# Fitting a minibinder to an acyl-CoA thioesterase

The surface covered by the binder is the exposed edge of a β-strand and the helix beside it, on an acyl-CoA thioesterase from an Actinomycetes bacterium. The 63-residue binder lays its third strand along that edge and its helix against the target's.

Target sequence: MPRHQETFRVMWADTDASGRIYFAAIFRWVEAVETGLFRALGTDIFTTGQLPRVHVEADYRLPLRFDDQVELEMTVAKLGTSSLGFQWVGRRDDQVAFEGSHTIVFIGEDGVSAPIPSRERGLLDPAA

Starting binder: SLEDDENYIKVTFKDENGNELTAIHSSKGIRIRLDFKNSDDYSLAMAKLLKKYKSFLAALRRR

Predicted complex (target, then binder):
Amino acid sequence: MPRHQETFRVMWADTDASGRIYFAAIFRWVEAVETGLFRALGTDIFTTGQLPRVHVEADYRLPLRFDDQVELEMTVAKLGTSSLGFQWVGRRDDQVAFEGSHTIVFIGEDGVSAPIPSRERGLLDPAA
Amino acid sequence: SLEDDENYIKVTFKDENGNELTAIHSSKGIRIRLDFKNSDDYSLAMAKLLKKYKSFLAALRRR
């Protein structure tokens, strides 16, 4: 299954007044890595189609603060007919700081879920 | 599971569209779960639900 990794540094804009990361900040990173994964696979589905999230789950294990460096690794974990599941792990100094998963759904031209196109399905599951 | 921790706390927030955030607190950490129904703007729904959760945390810290 495809996977992709990017590194992020916690900026002041990612933190609250205490210098601790907002819970929402990791989701911007997850979106960036998801886009990077699609780009690395050679698909522009993220620019032409709608891929709304239907489920997100995150475990926050260690605090993250301004100037921490995070390695975020994402893997395609599940490929359904119209849905795509990802798993991801964020590490600070090789320790898991957060980990989670999310599911997106492909929306066709009529605004209703539709099968993932055959080309993208082949890229997402090359072993099939 | 986080729910096996003796000190866990579970809270749920829901918006007007049926989108839901559940947060589970334990000595092992925090789990945030988000479920979206028919929202085309999940980013806005997520931001609103996380803001409600953040306000809840601020209220707890004042106690």
């Amino acid at each position: 299954m495809p996977r992709h990794q990017e590194t992020f540094r916690v900026m002041w804009a990612d933190t609250d007044a205490s210098g601790r990361i907002y819970f929402a900040a990791i989701f911007r990173w997850v979106e960036a890595v998801e886009t990077g994964l699609f780009r690395a696979l050679g698909t522009d589905i993220f620019t032409t189609g709608q891929l709304p999230r239907v489920h997100v789950e995150a475990d926050y294990r260690l605090p993250l603060r301004f100037d921490d460096q995070v390695e975020l690794e994402m893997t395609v974990a599940k490929l359904g007919t119209s849905s795509l599941g990802f798993q991801w792990v964020g590490r600070r100094d090789d320790q898991v700081a957060f980990e989670g998963s999310h599911t997106i759904v492909f929306i066709g031209e009529d605004g209703v879920s539709a099968p993932i196109p055959s080309r993208e399905r082949g890229l997402l599951d090359p072993a099939a | 599971s986080l729910e096996d921790d003796e000190n866990y706390i579970k809270v749920t927030f829901k918006d007007e569209n049926g989108n839901e955030l559940t947060a589970i607190h334990s000595s092992k950490g925090i789990r945030i779960r988000l479920d979206f129904k028919n929202s085309d703007d999940y980013s806005l729904a997520m931001a609103k639900l996380l803001k409600k959760y953040k306000s809840f945390l601020a209220a707890l810290r004042r106690r």

All structures and outcomes here are computed, so read them as plausible estimates, not measurements. Each candidate mutates the working design, the best so far, and is compared with it. Mutations always belong to the binder.

## 1. What do R33L, F36V and K54F do together?

They give a far poorer predicted binder, with no reliable pose. In the starting design, binder R33 forms a salt bridge with target E57, F36 lies against target R53 and V54, and K54 rests on target Y22. Losing the large F36 ring may matter, but the three effects cannot be separated.

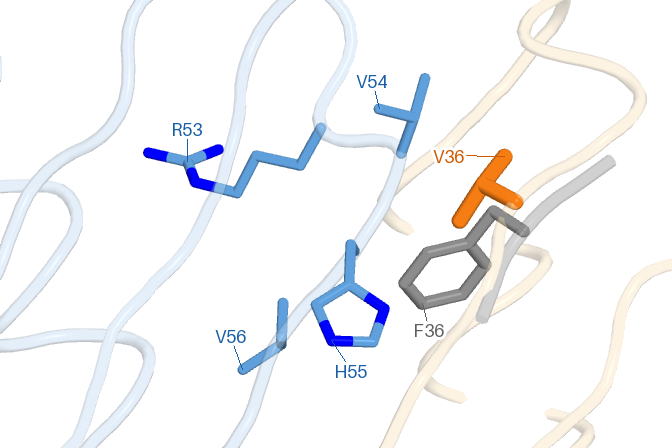
F36V beside target R53, V54, H55 and V56, with the old side chain gray, the new one orange and target residues blue. Each close-up shows one of several predicted models, with close polar atoms joined by dashes; the text counts only contacts that most of the models share.

## 2. How does I32N with Y53W fare?

Predicted binding is sharply reduced, and the model cannot place the binder with confidence. Binder I32 normally contacts target F23 and Y60, and binder Y53 also meets F23. A polar asparagine plausibly suits this aromatic patch badly, though the bulkier tryptophan could also contribute.

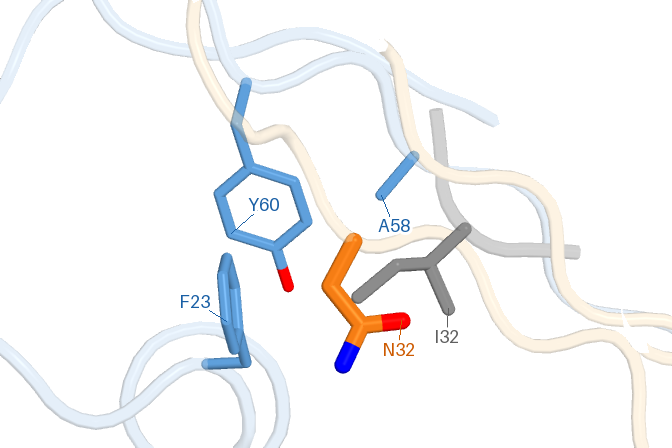
I32N, laid onto the earlier design's pose, with target F23, A58 and Y60.

## 3. What about R33L, F36I and Y42W?

This combination is predicted to be strongly deleterious. No dependable pose emerges to compare with the original, where binder Y42 hydrogen-bonds to target E31 and R53. Like candidate 1, it carries R33L and gives up the F36 ring, making those changes suspects without isolating either.

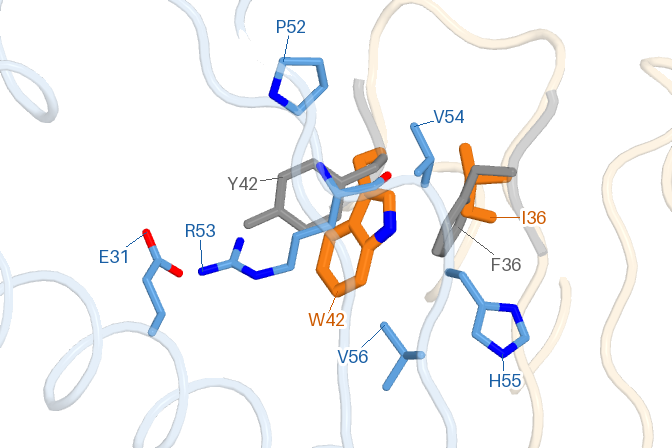
Y42W and F36I with target E31, P52, R53, V54, H55 and V56.

## 4. Does I30V make a difference?

Predicted binding is essentially unchanged, so I30 stays. Valine loses side-chain contact with target Y60 but keeps the backbone hydrogen bond to it and still touches target F23. The extra carbon of isoleucine apparently adds little.

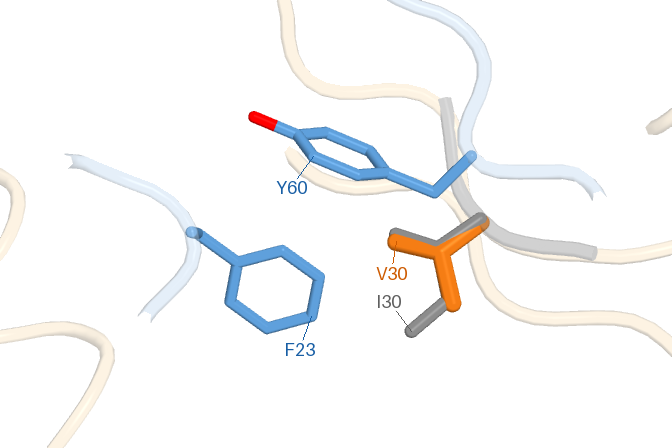
I30V with target F23 and Y60.

## 5. What follows from L34R and Y42W?

By the model, this candidate is much less likely to bind, and its pose is uncertain. Binder L34 sits against target F27 and V56. Arginine would bring a charge into that nonpolar spot, a plausible cause, although Y42W changes alongside it.

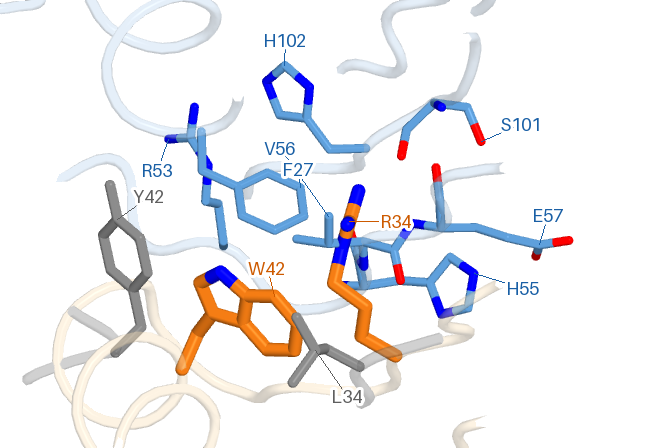
L34R and Y42W, laid onto the earlier design's pose, with target F27, R53, H55, V56 and E57.

## 6. How do L2F and I30E play out?

The pair is expected to hurt badly, leaving no trustworthy pose. Binder L2 only grazes target D59, whereas I30 lies against target F23 and Y60. A carboxylate beside those rings seems the likelier problem.

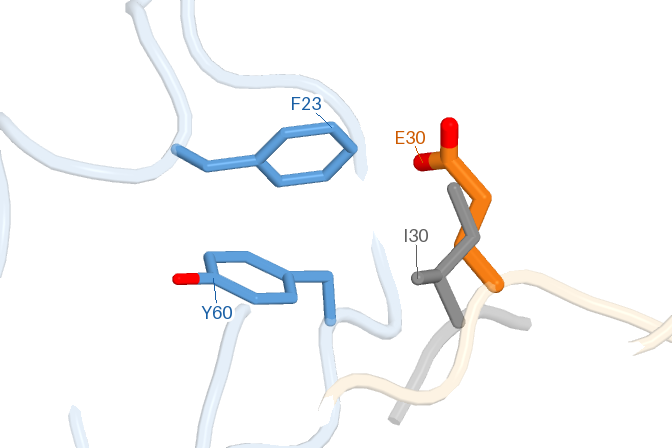
I30E with target F23 and Y60.

## 7. Where do K28Q, I30Y and L34V lead?

They make a poorer predicted binder. Binder position 28 skims target R61 before and after. Y30 keeps its contacts with target Y60 but leaves F23, while V34 retains its backbone hydrogen bonds but no longer reaches target F27 or V56. Helix contacts also shift, and thinner nonpolar packing may explain the decline.

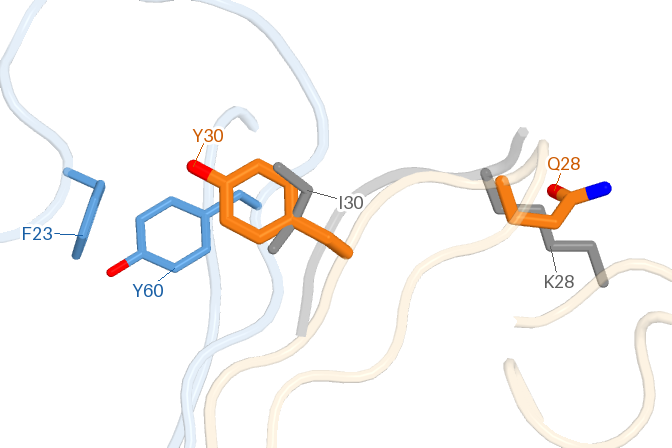
I30Y and K28Q, with target F23 and Y60.

## 8. What does Y42W do alone?

Predicted binding is improved, and this becomes the working design. Tyrosine's hydrogen bonds to target E31 and R53 give way to tryptophan's packing against target E31, P52 and R53. The broader ring seems to be worth more than those bonds, even though binder L34 loses touch with target F27. This points to the other mutations as the trouble in candidates 3 and 5.

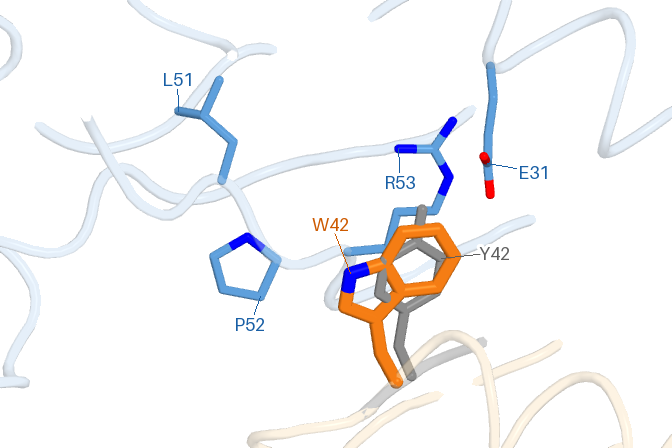
Y42W with target E31, L51, P52 and R53.

## 9. What happens with R33V and W42Y?

The candidate is less likely to bind, by the model. Binder Y42 regains a hydrogen bond to target E31 but does not reach P52. V33 rests against target E57 without a salt bridge, and binder L34 loses its backbone hydrogen bond to target H55. Given candidate 8, removing the tryptophan probably accounts for at least part of the loss.

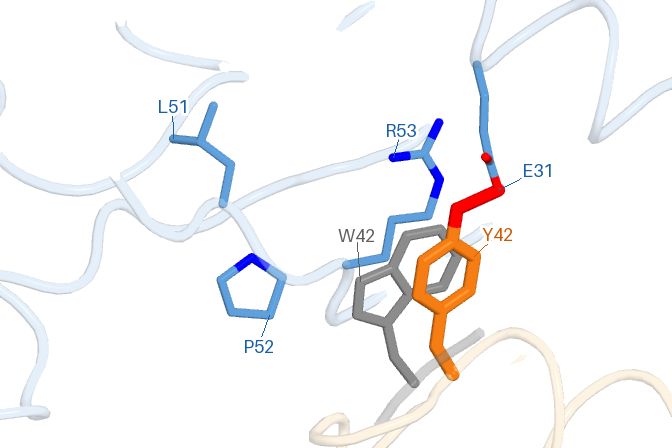
W42Y with target E31, L51, P52 and R53.

## 10. And R33V paired with I32L?

This is a better predicted binder, and both mutations are carried forward. Binder L32 keeps the backbone hydrogen bond to target A58 and the packing on Y60, but loses F23. V33 trades the salt bridge with target E57 for simple contact, so that charge pair appears dispensable. Valine generally favors strands, which may help, but the contacts do not explain the gain and neither mutation can claim it alone.

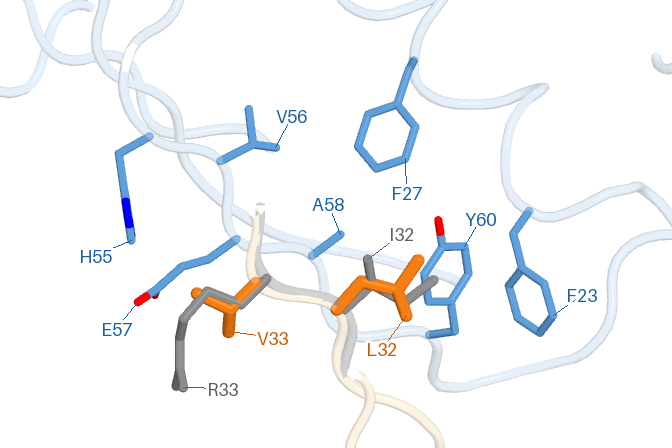
I32L and R33V with target F23, F27, H55, V56, E57, A58 and Y60.

## 11. What is the effect of L32A, K54A and L57M?

Predicted binding falls steeply. Binder A32 keeps the backbone bond to target A58 but is too short to reach Y60. A54 loses target Y22, and M57 makes no lasting contact where leucine met target F23. All three withdraw from aromatic residues, suggesting that strand pairing needs side-chain packing to support it.

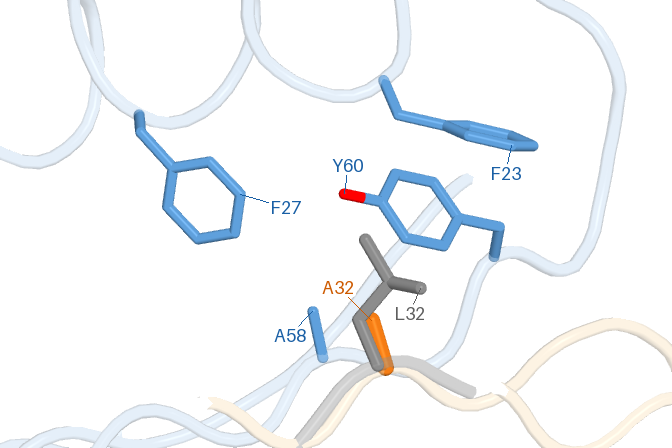
L32A with target F23, F27, A58 and Y60.

## 12. How do L34Y, D35N and K54W compare?

Together they are predicted to be highly deleterious. Binder Y34 adds contact with target F27, and N35 preserves the hydrogen bond to target H55, but W54 loses target Y22. Binder L50 and L57 come away from target F27 and F23 respectively, and binder R31 approaches the like-charged target R61. Looser helix packing and repulsion could both contribute.

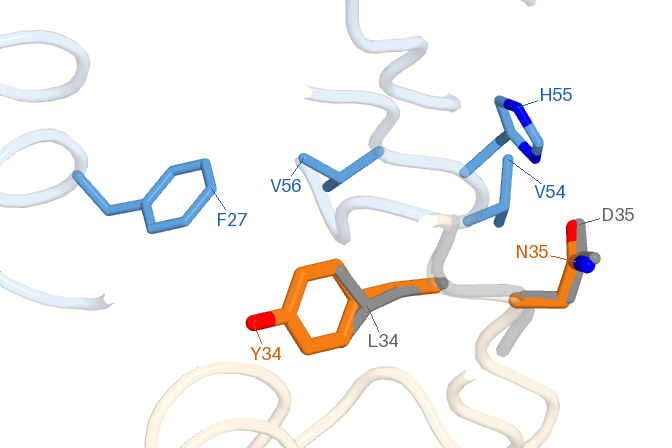
L34Y and D35N with target F27, V54, H55 and V56.

## 13. What comes of L34F, K54E and A59E?

They are expected to help, and all three enter the working design. Binder F34 keeps leucine's backbone bonds and its contact with target V56 while also reaching target F27, and binder L32 regains target F23. E54 only brushes target Y22 and F23, and position 59 has no stable target contact before or after. Fuller nonpolar packing is the natural inference, though F34's share is not isolated.

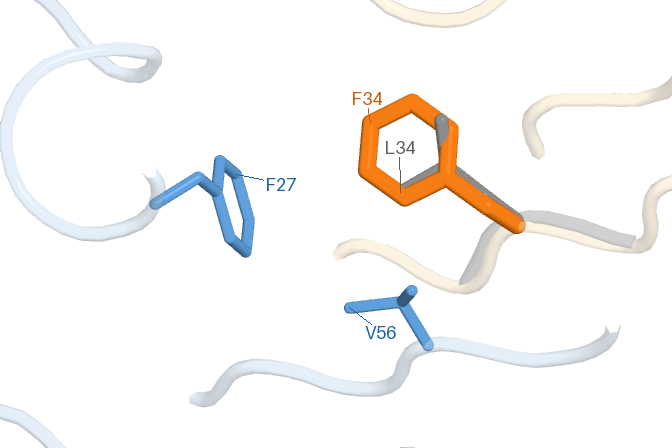
L34F with target F27 and V56.

## 14. Does F34Y change anything?

Predicted binding is reduced, so F34 remains. Tyrosine makes the same contacts with target F27, H55 and V56, while elsewhere binder R31 loses its salt bridge to target E57 and binder L50 gains target F23. The only chemical difference is a hydroxyl, which may be awkward to accommodate in these nonpolar surroundings.

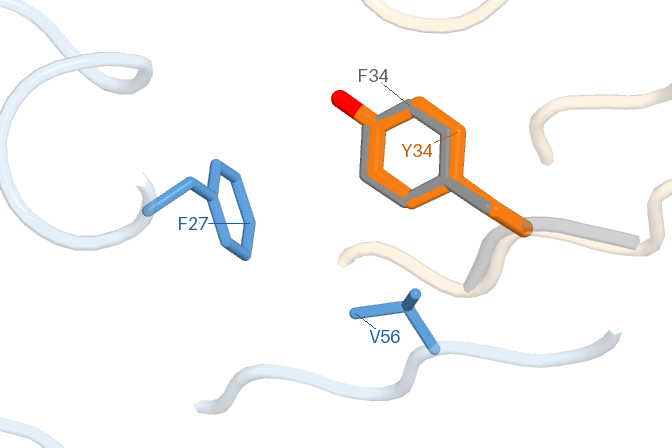
F34Y with target F27 and V56.

## 15. What do L49F and F56Y contribute?

They are predicted to be neutral and are not kept. Neither of these binder helix positions steadily touches the target, before or after. Binder E54 gains packing and a hydrogen bond to the backbone of target F23, with no evident benefit.

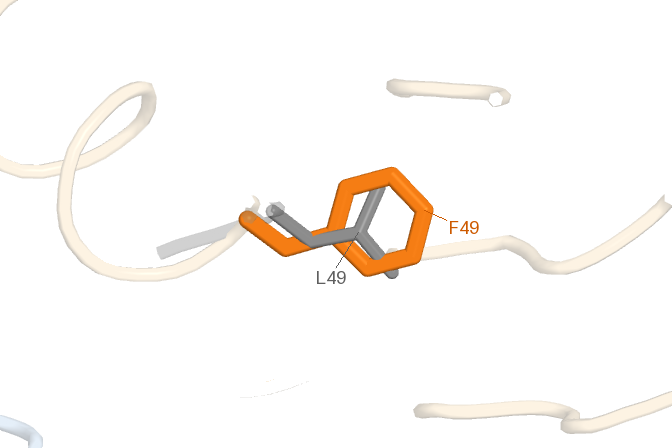
L49F, with no target residue close enough to be drawn.

## 16. How does F36L with L57F turn out?

The model makes this candidate far less likely to bind. Binder L36 holds on to target V54 but loses R53, while F57 still meets target F23. Binder W42 leaves target P52 and picks up F27 and V56, and binder F34 loses its backbone bond to target H55. The F36 ring may brace this end of the interface, which would fit candidates 1 and 3, although it is never replaced alone.

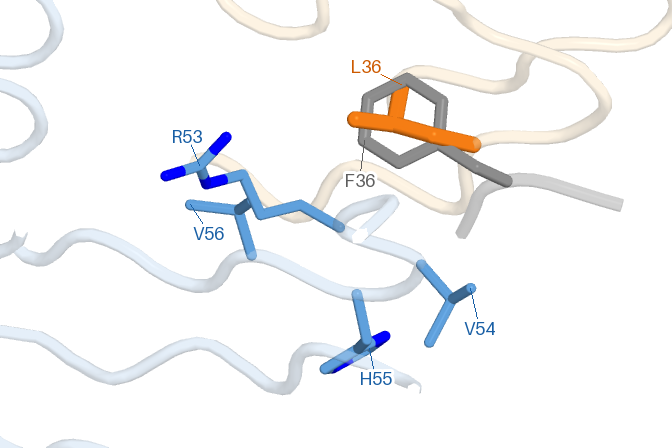
F36L with target R53, V54, H55 and V56.

## 17. Does K28T matter?

Predicted binding stays about the same, and K28 is retained. Lysine and threonine alike make only glancing contact with target Y60 and R61, so this binder loop position probably contributes little.

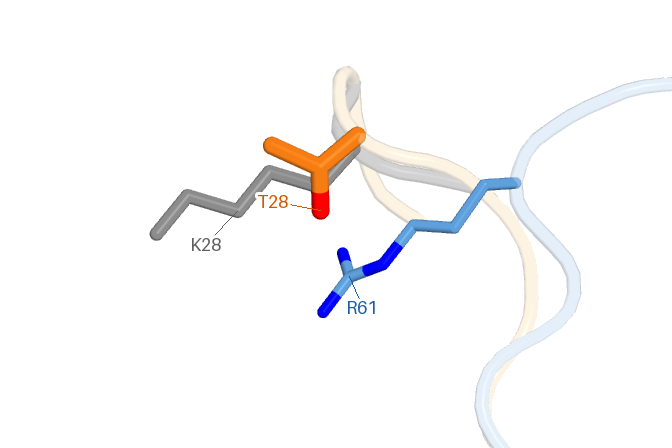
K28T with target R61.

## What the predictions favor

The best design is candidate 13, a far better predicted binder than the start, with a confidently modelled interface. It carries I32L, R33V, L34F, Y42W, K54E and A59E.

Final binder: SLEDDENYIKVTFKDENGNELTAIHSSKGIRLVFDFKNSDDWSLAMAKLLKKYESFLAELRRR

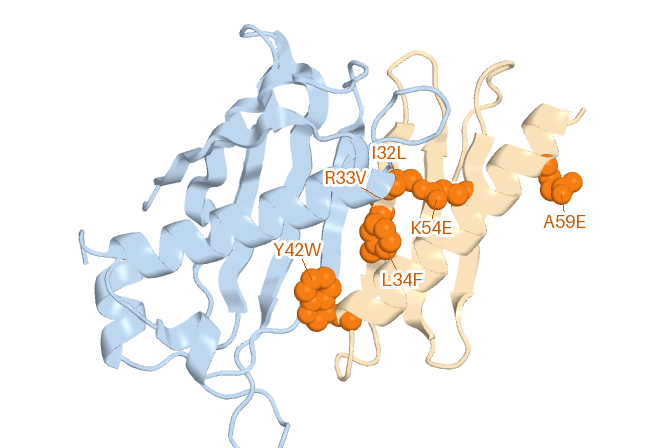
The final complex, with the target pale blue, the binder pale orange and side chains that differ from the start as orange spheres.

The predictions favor a strand whose backbone pairs with target V54, V56, A58 and Y60, supported by nonpolar side chains. On the binder, that means isoleucine or valine at 30 and leucine at 32 against target F23 and Y60, phenylalanine at 34 against target F27 and V56, and phenylalanine at 36 against target R53 and V54.

In the binder's helix, tryptophan is favored at 42, over target P52 and R53, while M46, L50, Y53 and L57 cover target F23, A24 and F27. Binder R31 pairs with target E57 and D59, and D35 with target H55, though neither is tested alone. Position 33 can do without a charge.

The clearest thing to avoid is tyrosine's hydroxyl at binder position 34. With less certainty, since these changes come in combinations, the predictions also disfavor charged or polar residues at 30, 32 and 34, and smaller side chains at 32, 34 and 36.